The target is an HTH hxlR-type domain-containing protein.

Target sequence: MSKKCPIEYTISLISGKWKIMLIKELSKEPMRYGELLKEIPIISPKVLVQHLRELEKDKLIKREIFPEIPPRVEYSLSDKGRSLYNIFLELRKWGLAEDNEELVECNFCKKCQILL

Starting minibinder sequence: MEKLIEKLKEFEKENVDDKEIVKKLIDLLEKNKFSSIDQIRNSVGDVLLDYFEKNENFKTMDQIHKIIMQVLEEEEQ

The two are predicted to dock like this:
């Protein structure tokens, strides 16, 4: 683990079924845990919490606590998380060149142009 | 809202591992005025998130989540 290719390291940060989906939702706006469950209804509470922890540990997202009654917690992309845009753009370009009818334009791609 | 409180009270009477989180949710729902289902979902979600970060009782979390989703989905229809 301490001797990783930079490409392997980068892939390890975003790999898996849920992390790209979470980054996509958080690129739109800051979101609360309940809002993420609503937007990704097939994710379980356990899996969502685990992935939010991993993304926060890797500093791809931020967690903010607002002292309201009851308290409000918001997740948002960090600057590091937002910097992945060009990498995702190139991955999208490469994938689309495959001429695969199963591929569809994803909402993340539309949103990423705004983040620039 | 009253339906969600009723279901949570029924769940509390079952053989639940941690009744304190259920009582906290019931107290939240009874003591606050919510203007929308989305506000209820978010407030309950924040409390559950805090509970998980301190206790990691995912079995109880999943059971509570299913109750909340079922009731709130019915209220939206």
């Amino acid at each position: 683990m301490s001797k990783k290719c930079p490409i392997e390291y980068t892939i390890s940060l975003i790999s898996g079924k849920w992390k790209i989906m979470l980054i996509k939702e958080l690129s739109k706006e800051p979101m609360r845990y309940g809002e993420l469950l609503k937007e990704i209804p097939i994710i379980s509470p356990k899996v969502l919490v685990q992935h939010l922890r991993e993304l926060e540990k890797d500093k791809l997202i931020k967690r903010e606590i607002f002292p309201e009654i009851p308290p409000r917690v918001e997740y948002s992309l960090s600057d590091k998380g937002r910097s992945l845009y060009n990498i995702f753009l190139e991955l999208r370009k490469w994938g689309l060149a495959e001429d695969n009818e199963e591929l569809v334009e994803c909402n993340f791609c539309k949103k990423c142009q705004i983040l620039l | 809202m009253e339906k969600l409180i009723e279901k949570l009270k029924e769940f509390e009477k079952e053989n639940v591992d941690d009744k304190e989180i259920v009582k906290k949710l019931i107290d939240l729902l009874e003591k606050n005025k919510f203007s929308s289902i989305d506000q209820i979902r978010n407030s309950v979600g924040d409390v559950l998130l805090d509970y998980f970060e301190k206790n990691e009782n995912f079995k109880t979390m999943d059971q509570i989540h299913k109750i909340i989703m079922q009731v709130l989905e019915e209220e939206e229809q």

No experiment stands behind these structures or binding outcomes; all are computed predictions.

## Candidate 1

For predicted binding, S to R at position 43 with D to L at position 50 was beneficial. In the binder's third helix, S43 had only grazed target R32 and P70. R43 packed against P70 and hydrogen-bonded to its backbone, despite the nearby positive charge of R32. Binder D50 had lacked steady contacts, whereas L50 met the nonpolar target residues P71 and V73. Either substitution could explain the gain, and both entered the parent sequence.

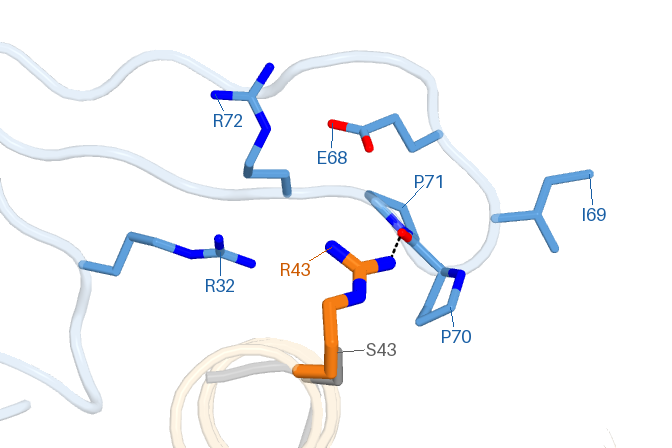
S to R at position 43 near target R32 and P70, with the old side chain gray, the new one orange and target residues blue. In every panel, a dashed line is a polar contact in that particular model; the text counts only contacts that most of the models share.

## Candidate 2

With D to W at position 46 and F to Y at position 58, the binder was predicted to bind far worse. Binder D46 had formed a salt bridge with target R32 and touched target R72, while F58, in the binder's fourth helix, lay against target K46. No reliable pose emerged, so losing the charge pair is only a plausible cause.

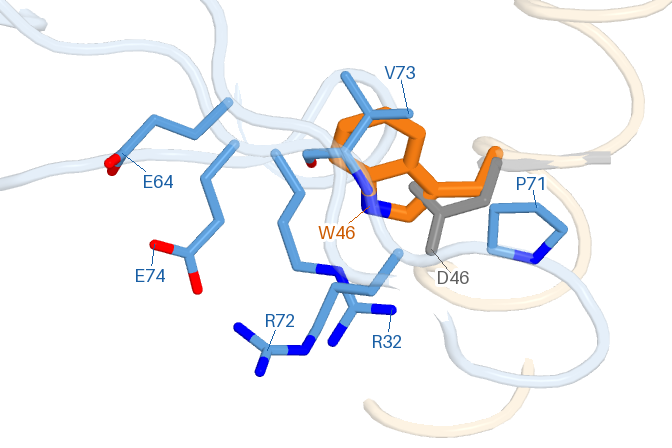
D to W at position 46, laid onto the parent's pose near target R32 and R72.

## Candidate 3

Here the substitutions were L to I at position 49 and F to Q at position 58: predicted binding worsened. In the third helix, binder L49 had contacted target Y33, V73 and Y75; isoleucine traded Y75 for target V49. Binder Q58 still met target K46, though without an aromatic ring to cover the lysine's hydrocarbon stem. Binder M61 also lost its packing, and gains elsewhere apparently did not compensate.

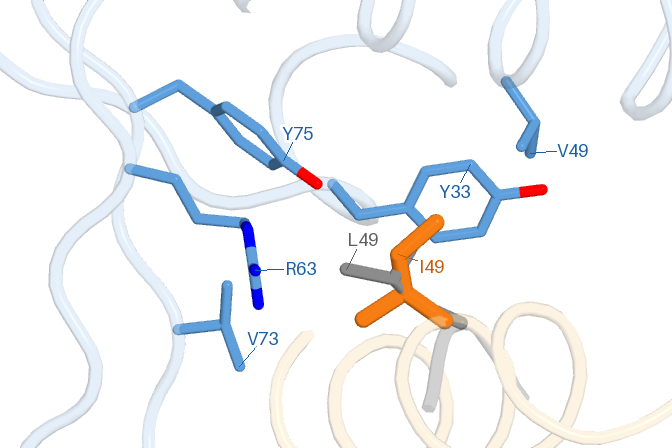
L to I at position 49 among target Y33, V49, V73 and Y75.

## Candidate 4

The variant with D to M at position 46 and L to W at position 49 was expected to bind far less avidly than the parent sequence. It could not be placed with confidence. Methionine cannot form a salt bridge with target R32, and tryptophan may have been too bulky beside target Y33 and V73.

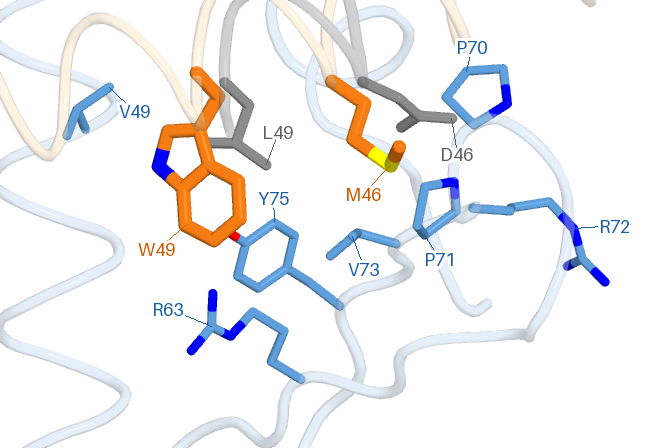
L to W at position 49 and D to M at position 46 near target R72, V73 and Y75.

## Candidate 5

As far as modelled binding went, E to V at position 53 with H to N at position 65 was highly detrimental. Binder E53, in the third helix, had made a salt bridge with target R63 and a backbone hydrogen bond to target R53. Binder H65, in the fourth, had covered target L37 and P45. Lost charge or reduced packing could be responsible, but no dependable pose showed which.

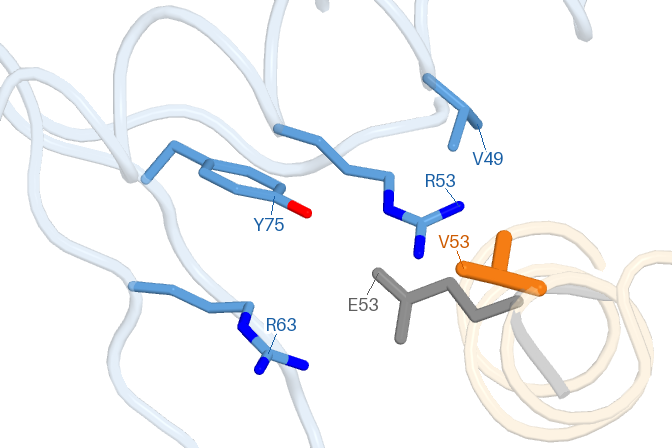
E to V at position 53 near target R53 and R63.

## Candidate 6

Given D to Q at position 46 and M to K at position 69, the binder was predicted to bind much worse. Its placement became uncertain. Binder M69, in the fourth helix, had no steady contact to lose, so suspicion fell on position 46, where glutamine offered polarity but no charge to pair with target R32.

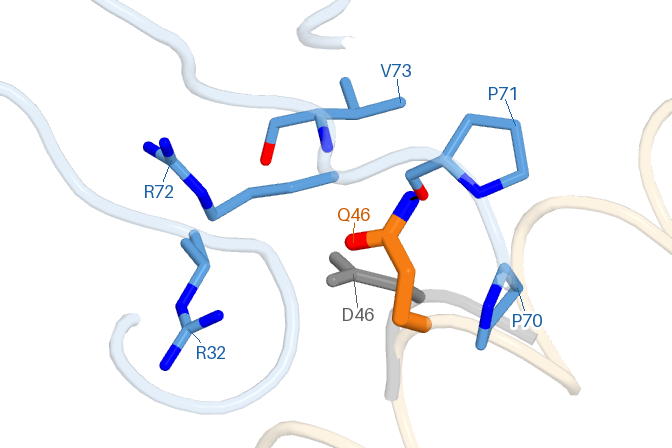
D to Q at position 46 near target R32 and R72.

## Candidate 7

This candidate carried R to M at position 41 and N to D at position 42: computed binding worsened sharply. In the third helix, binder R41 had rested on target G34 and K38, and binder N42 on target R32 and E35. Methionine removed a positive charge near K38, but aspartate may have been repelled by E35. The pose was too uncertain to check.

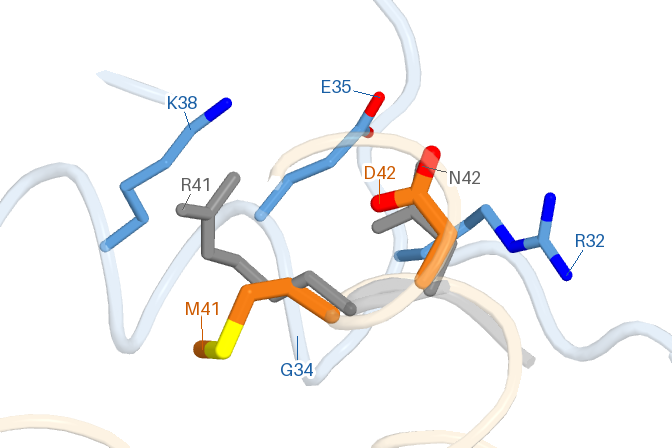
N to D at position 42 and R to M at position 41 near target R32, G34, E35 and K38.

## Candidate 8

The variant with R to Q at position 41 and E to F at position 56 was expected to bind far less avidly than its parent. It had no trustworthy pose. Glutamine may not have reproduced arginine's packing on target G34 and K38, and phenylalanine could not keep the salt bridge from binder loop residue E56 to target R53.

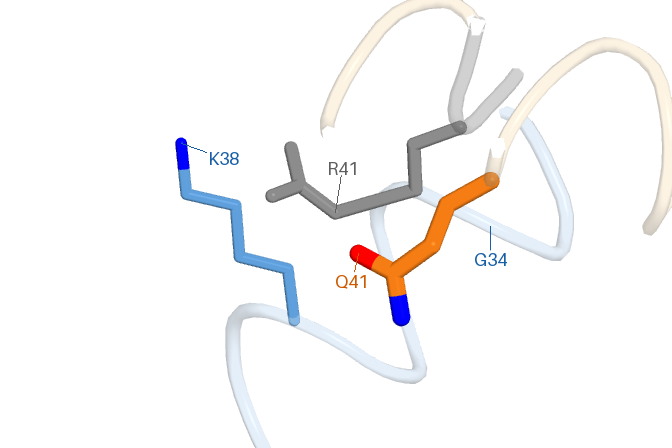
R to Q at position 41 beside target G34 and K38.

## Candidate 9

For predicted binding, R to S at position 43 with D to K at position 62 was detrimental. Restoring serine gave up the hydrogen bond and close packing with target P70. Binder D62, in the fourth helix, had brushed target P45 and K46, while K62 made no lasting contact. The result fitted a useful role for binder R43 without isolating it.

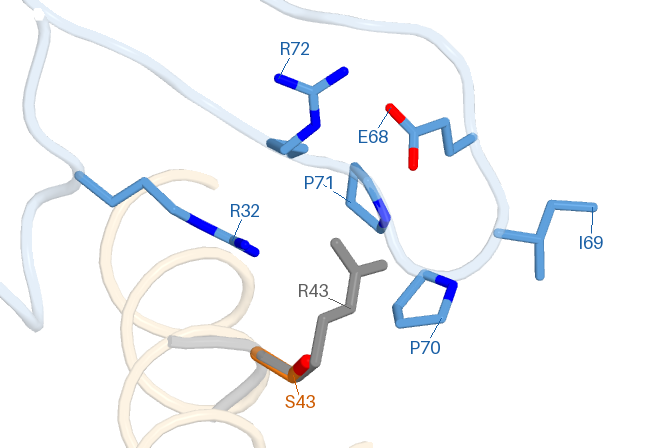
R to S at position 43 near target R32 and P70.

## Candidate 10

With R to S at position 43 and L to E at position 49, the binder was predicted to bind worse. Serine again lost the hold on target P70. Binder E49 still packed against target Y33 and Y75, adding a hydrogen bond to Y75 and a salt bridge with target R63, but left target V73. New polar contacts may not repay the cost of stripping water from a charge.

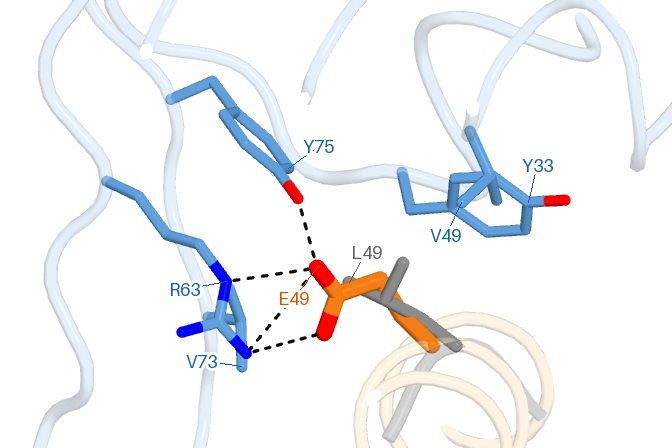
L to E at position 49 near target Y33, R63 and Y75.

## Candidate 11

Next came L to N at position 49 and D to E at position 62: predicted binding fell steeply. No convincing pose was found. Binder position 62 kept its charge and had little contact to lose, so the likelier cause was putting a short polar side chain against target Y33, V73 and Y75.

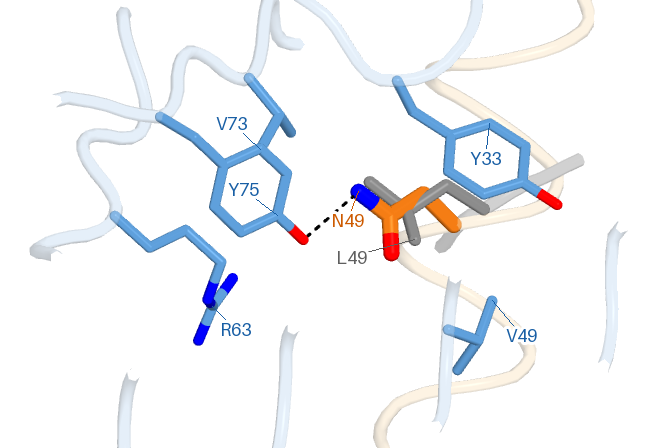
L to N at position 49 among target Y33, V73 and Y75.

## Candidate 12

The variant with E to Q at position 56 and D to I at position 62 was expected to bind less avidly than the parent sequence. Binder Q56 only grazed target R53, where glutamate had formed a salt bridge. Binder I62 gained packing against target P45, which may not have offset that loss.

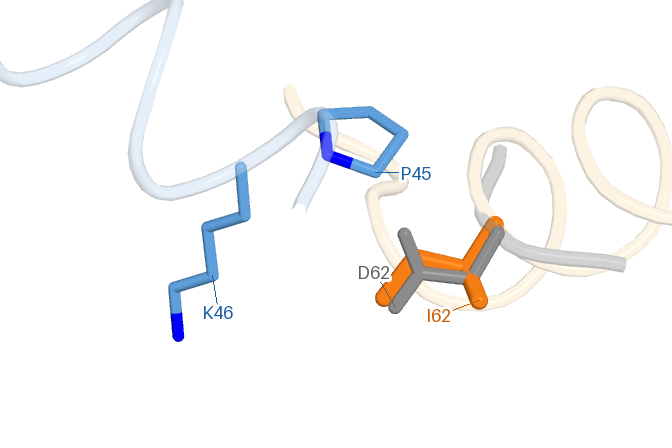
D to I at position 62 beside target P45 and K46.

## Candidate 13

As far as modelled binding went, L to Y at position 49 with E to W at position 56 was strongly detrimental. The binder's placement was unreliable. Tyrosine may have crowded the site leucine had filled, and tryptophan removed the charge that had paired with target R53.

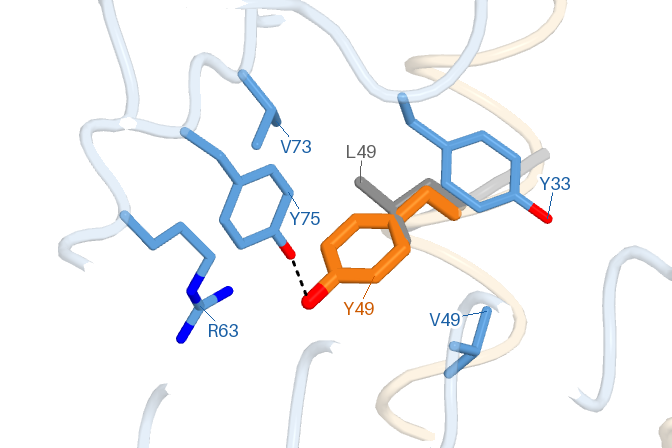
L to Y at position 49 among target Y33, V73 and Y75.

## Candidate 14

Given L to I at position 49 and D to E at position 62, the binder was predicted to bind about equally well. Binder I49 again exchanged target Y75 for target V49, and the longer binder E62 reached target P45. This suggested that glutamine at position 58 had hurt candidate 3, although E62 might have masked a cost of isoleucine here. The parent sequence remained candidate 1.

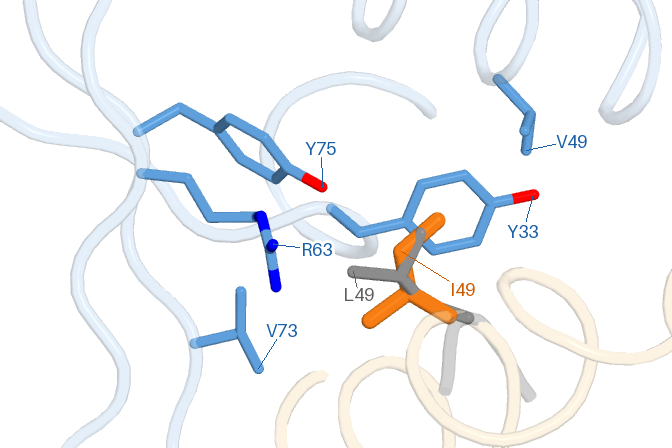
L to I at position 49 near target Y33, V49, V73 and Y75.

## Candidate 15

Here the substitutions were R to Y at position 41 and D to V at position 46: computed binding worsened greatly. They replaced both the arginine lying on target G34 and K38 and the aspartate paired with target R32. Either loss could have mattered, and no credible pose remained to inspect.

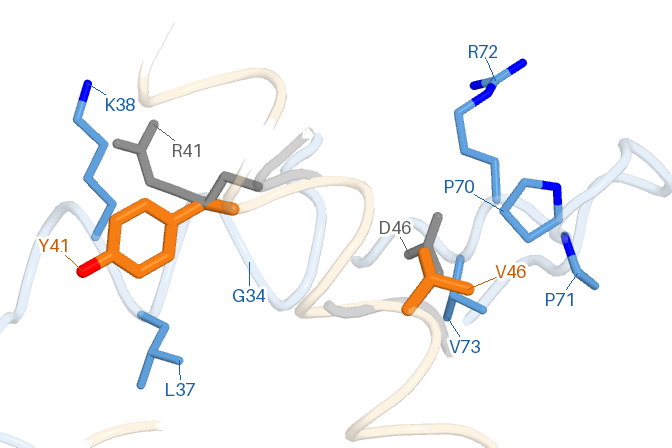
R to Y at position 41 and D to V at position 46 near target G34, K38 and R72.

## Candidate 16

The variant with F to V at position 52 and M to A at position 61 was expected to bind more avidly than its parent. In the third helix, binder F52 had only skimmed target R53, whereas V52 sat against the nonpolar target residues P45 and V49. In the fourth, binder M61 had packed against target Y33 and P45, while A61 scarcely reached P45.

Elsewhere, binder L48 gained target Y33, binder D46 met target P70, and binder R43 hydrogen-bonded to the backbone of target I69. Some contacts disappeared, including binder D38's salt bridge with target K38. The smaller side chains may have let the third helix settle more snugly. Both joined the parent sequence.

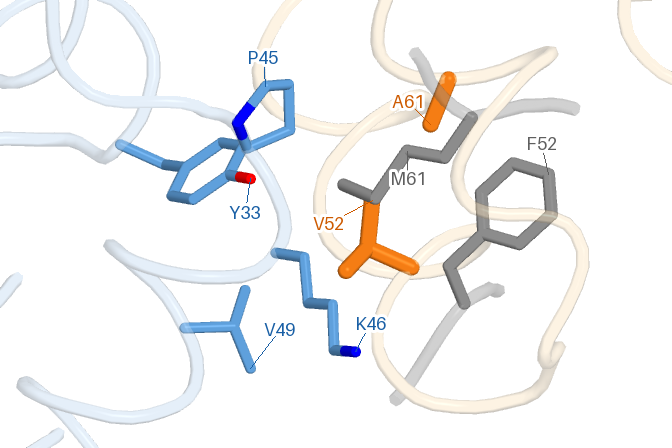
F to V at position 52 and M to A at position 61 near target Y33, P45 and V49.

## Candidate 17

For predicted binding, E to D at position 53 with M to R at position 69 was detrimental. Binder D53 kept the salt bridge with target R63 and added one with target R53. Binder M69 had by now packed against target K38 and P41, but R69 only brushed P41. Binder V52 lost target P45, and binder E76 lost a salt bridge with target K38. These losses may have outweighed the added charge pair.

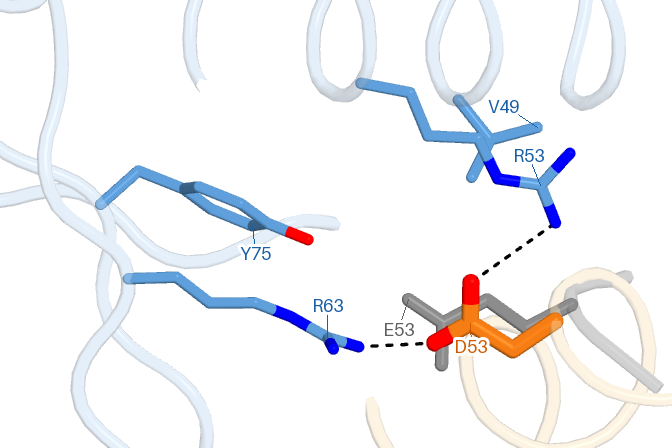
E to D at position 53 near target R53 and R63.

## Candidate 18

With E to G at position 56 and M to K at position 69, the binder was predicted to bind better. Binder E56 no longer had a steady contact in this parent, and glycine made none. Binder K69 gave up methionine's packing, and binder E76 lost its salt bridge, while binder L48 gained target P45. The contacts did not clearly explain the improvement. Both substitutions were carried forward.

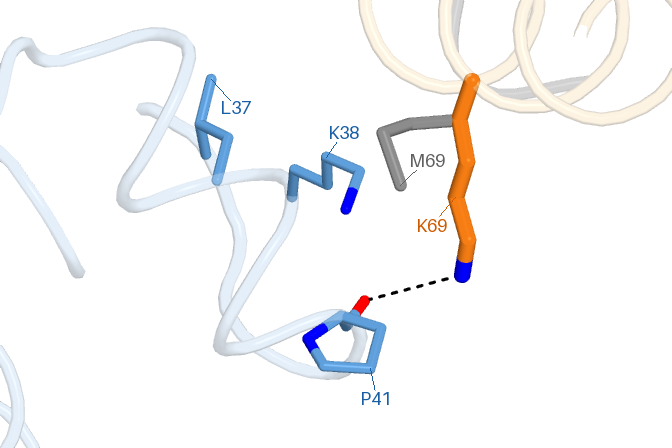
M to K at position 69 near target L37, K38 and P41.

## Candidate 19

This candidate carried L to F at position 28 and D to N at position 46: predicted binding worsened drastically. No reliable pose emerged. Binder L28, in the second helix, had hardly touched target P70. Asparagine nearly matches aspartate's shape but lacks its charge, pointing again to the salt bridge with target R32, though the bulkier phenylalanine could also have contributed.

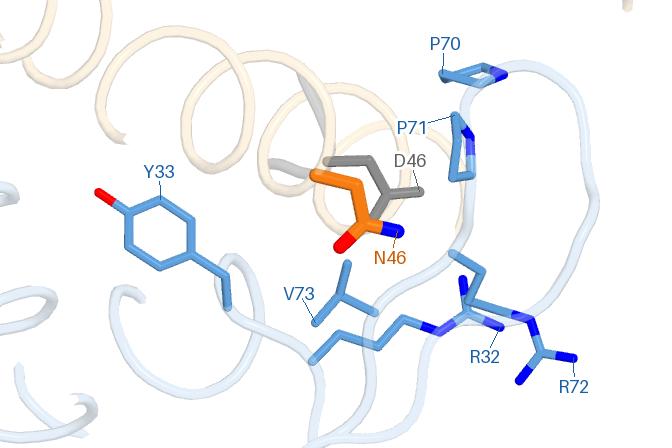
D to N at position 46 near target R32 and P70.

## What the predictions favor

Candidate 18 was the best design, with a confidently modelled interface and far better predicted binding than the start.

Final sequence: MEKLIEKLKEFEKENVDDKEIVKKLIDLLEKNKFSSIDQIRNRVGDVLLLYVEKNGNFKTADQIHKIIKQVLEEEEQ

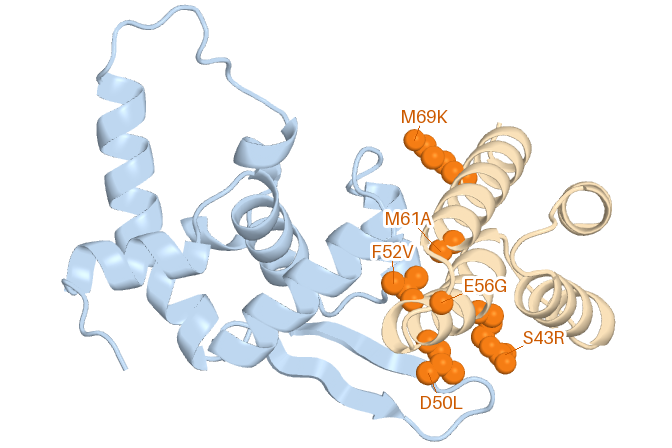
The final complex, with the target pale blue, the binder pale orange and side chains that differ from the start as orange spheres.

The binder's third helix carried most of the interface. Because substitutions came in pairs, preferences at single positions are inferences. The predictions most consistently favor aspartate at position 46, opposite target R32, and arginine at 41, against target G34 and K38. Position 49 suits leucine, or perhaps isoleucine, against target Y33 and V73. Also favored are arginine at 43, reaching target I69 and P70, and glutamate at 53, paired with target R63.

Around target Y33, P45 and V49, the predictions favor compact nonpolar packing from binder L48 and V52, with a small alanine at 61. Binder N42, F58 and H65 kept their contacts and appear worth preserving, whereas binder L50, G56 and K69 arrived in improved candidates but held no steady contact in the final model.

The predictions argue against removing the charge at binder position 46, replacing the arginine at 41, or putting a bulky aromatic or short polar side chain at 49.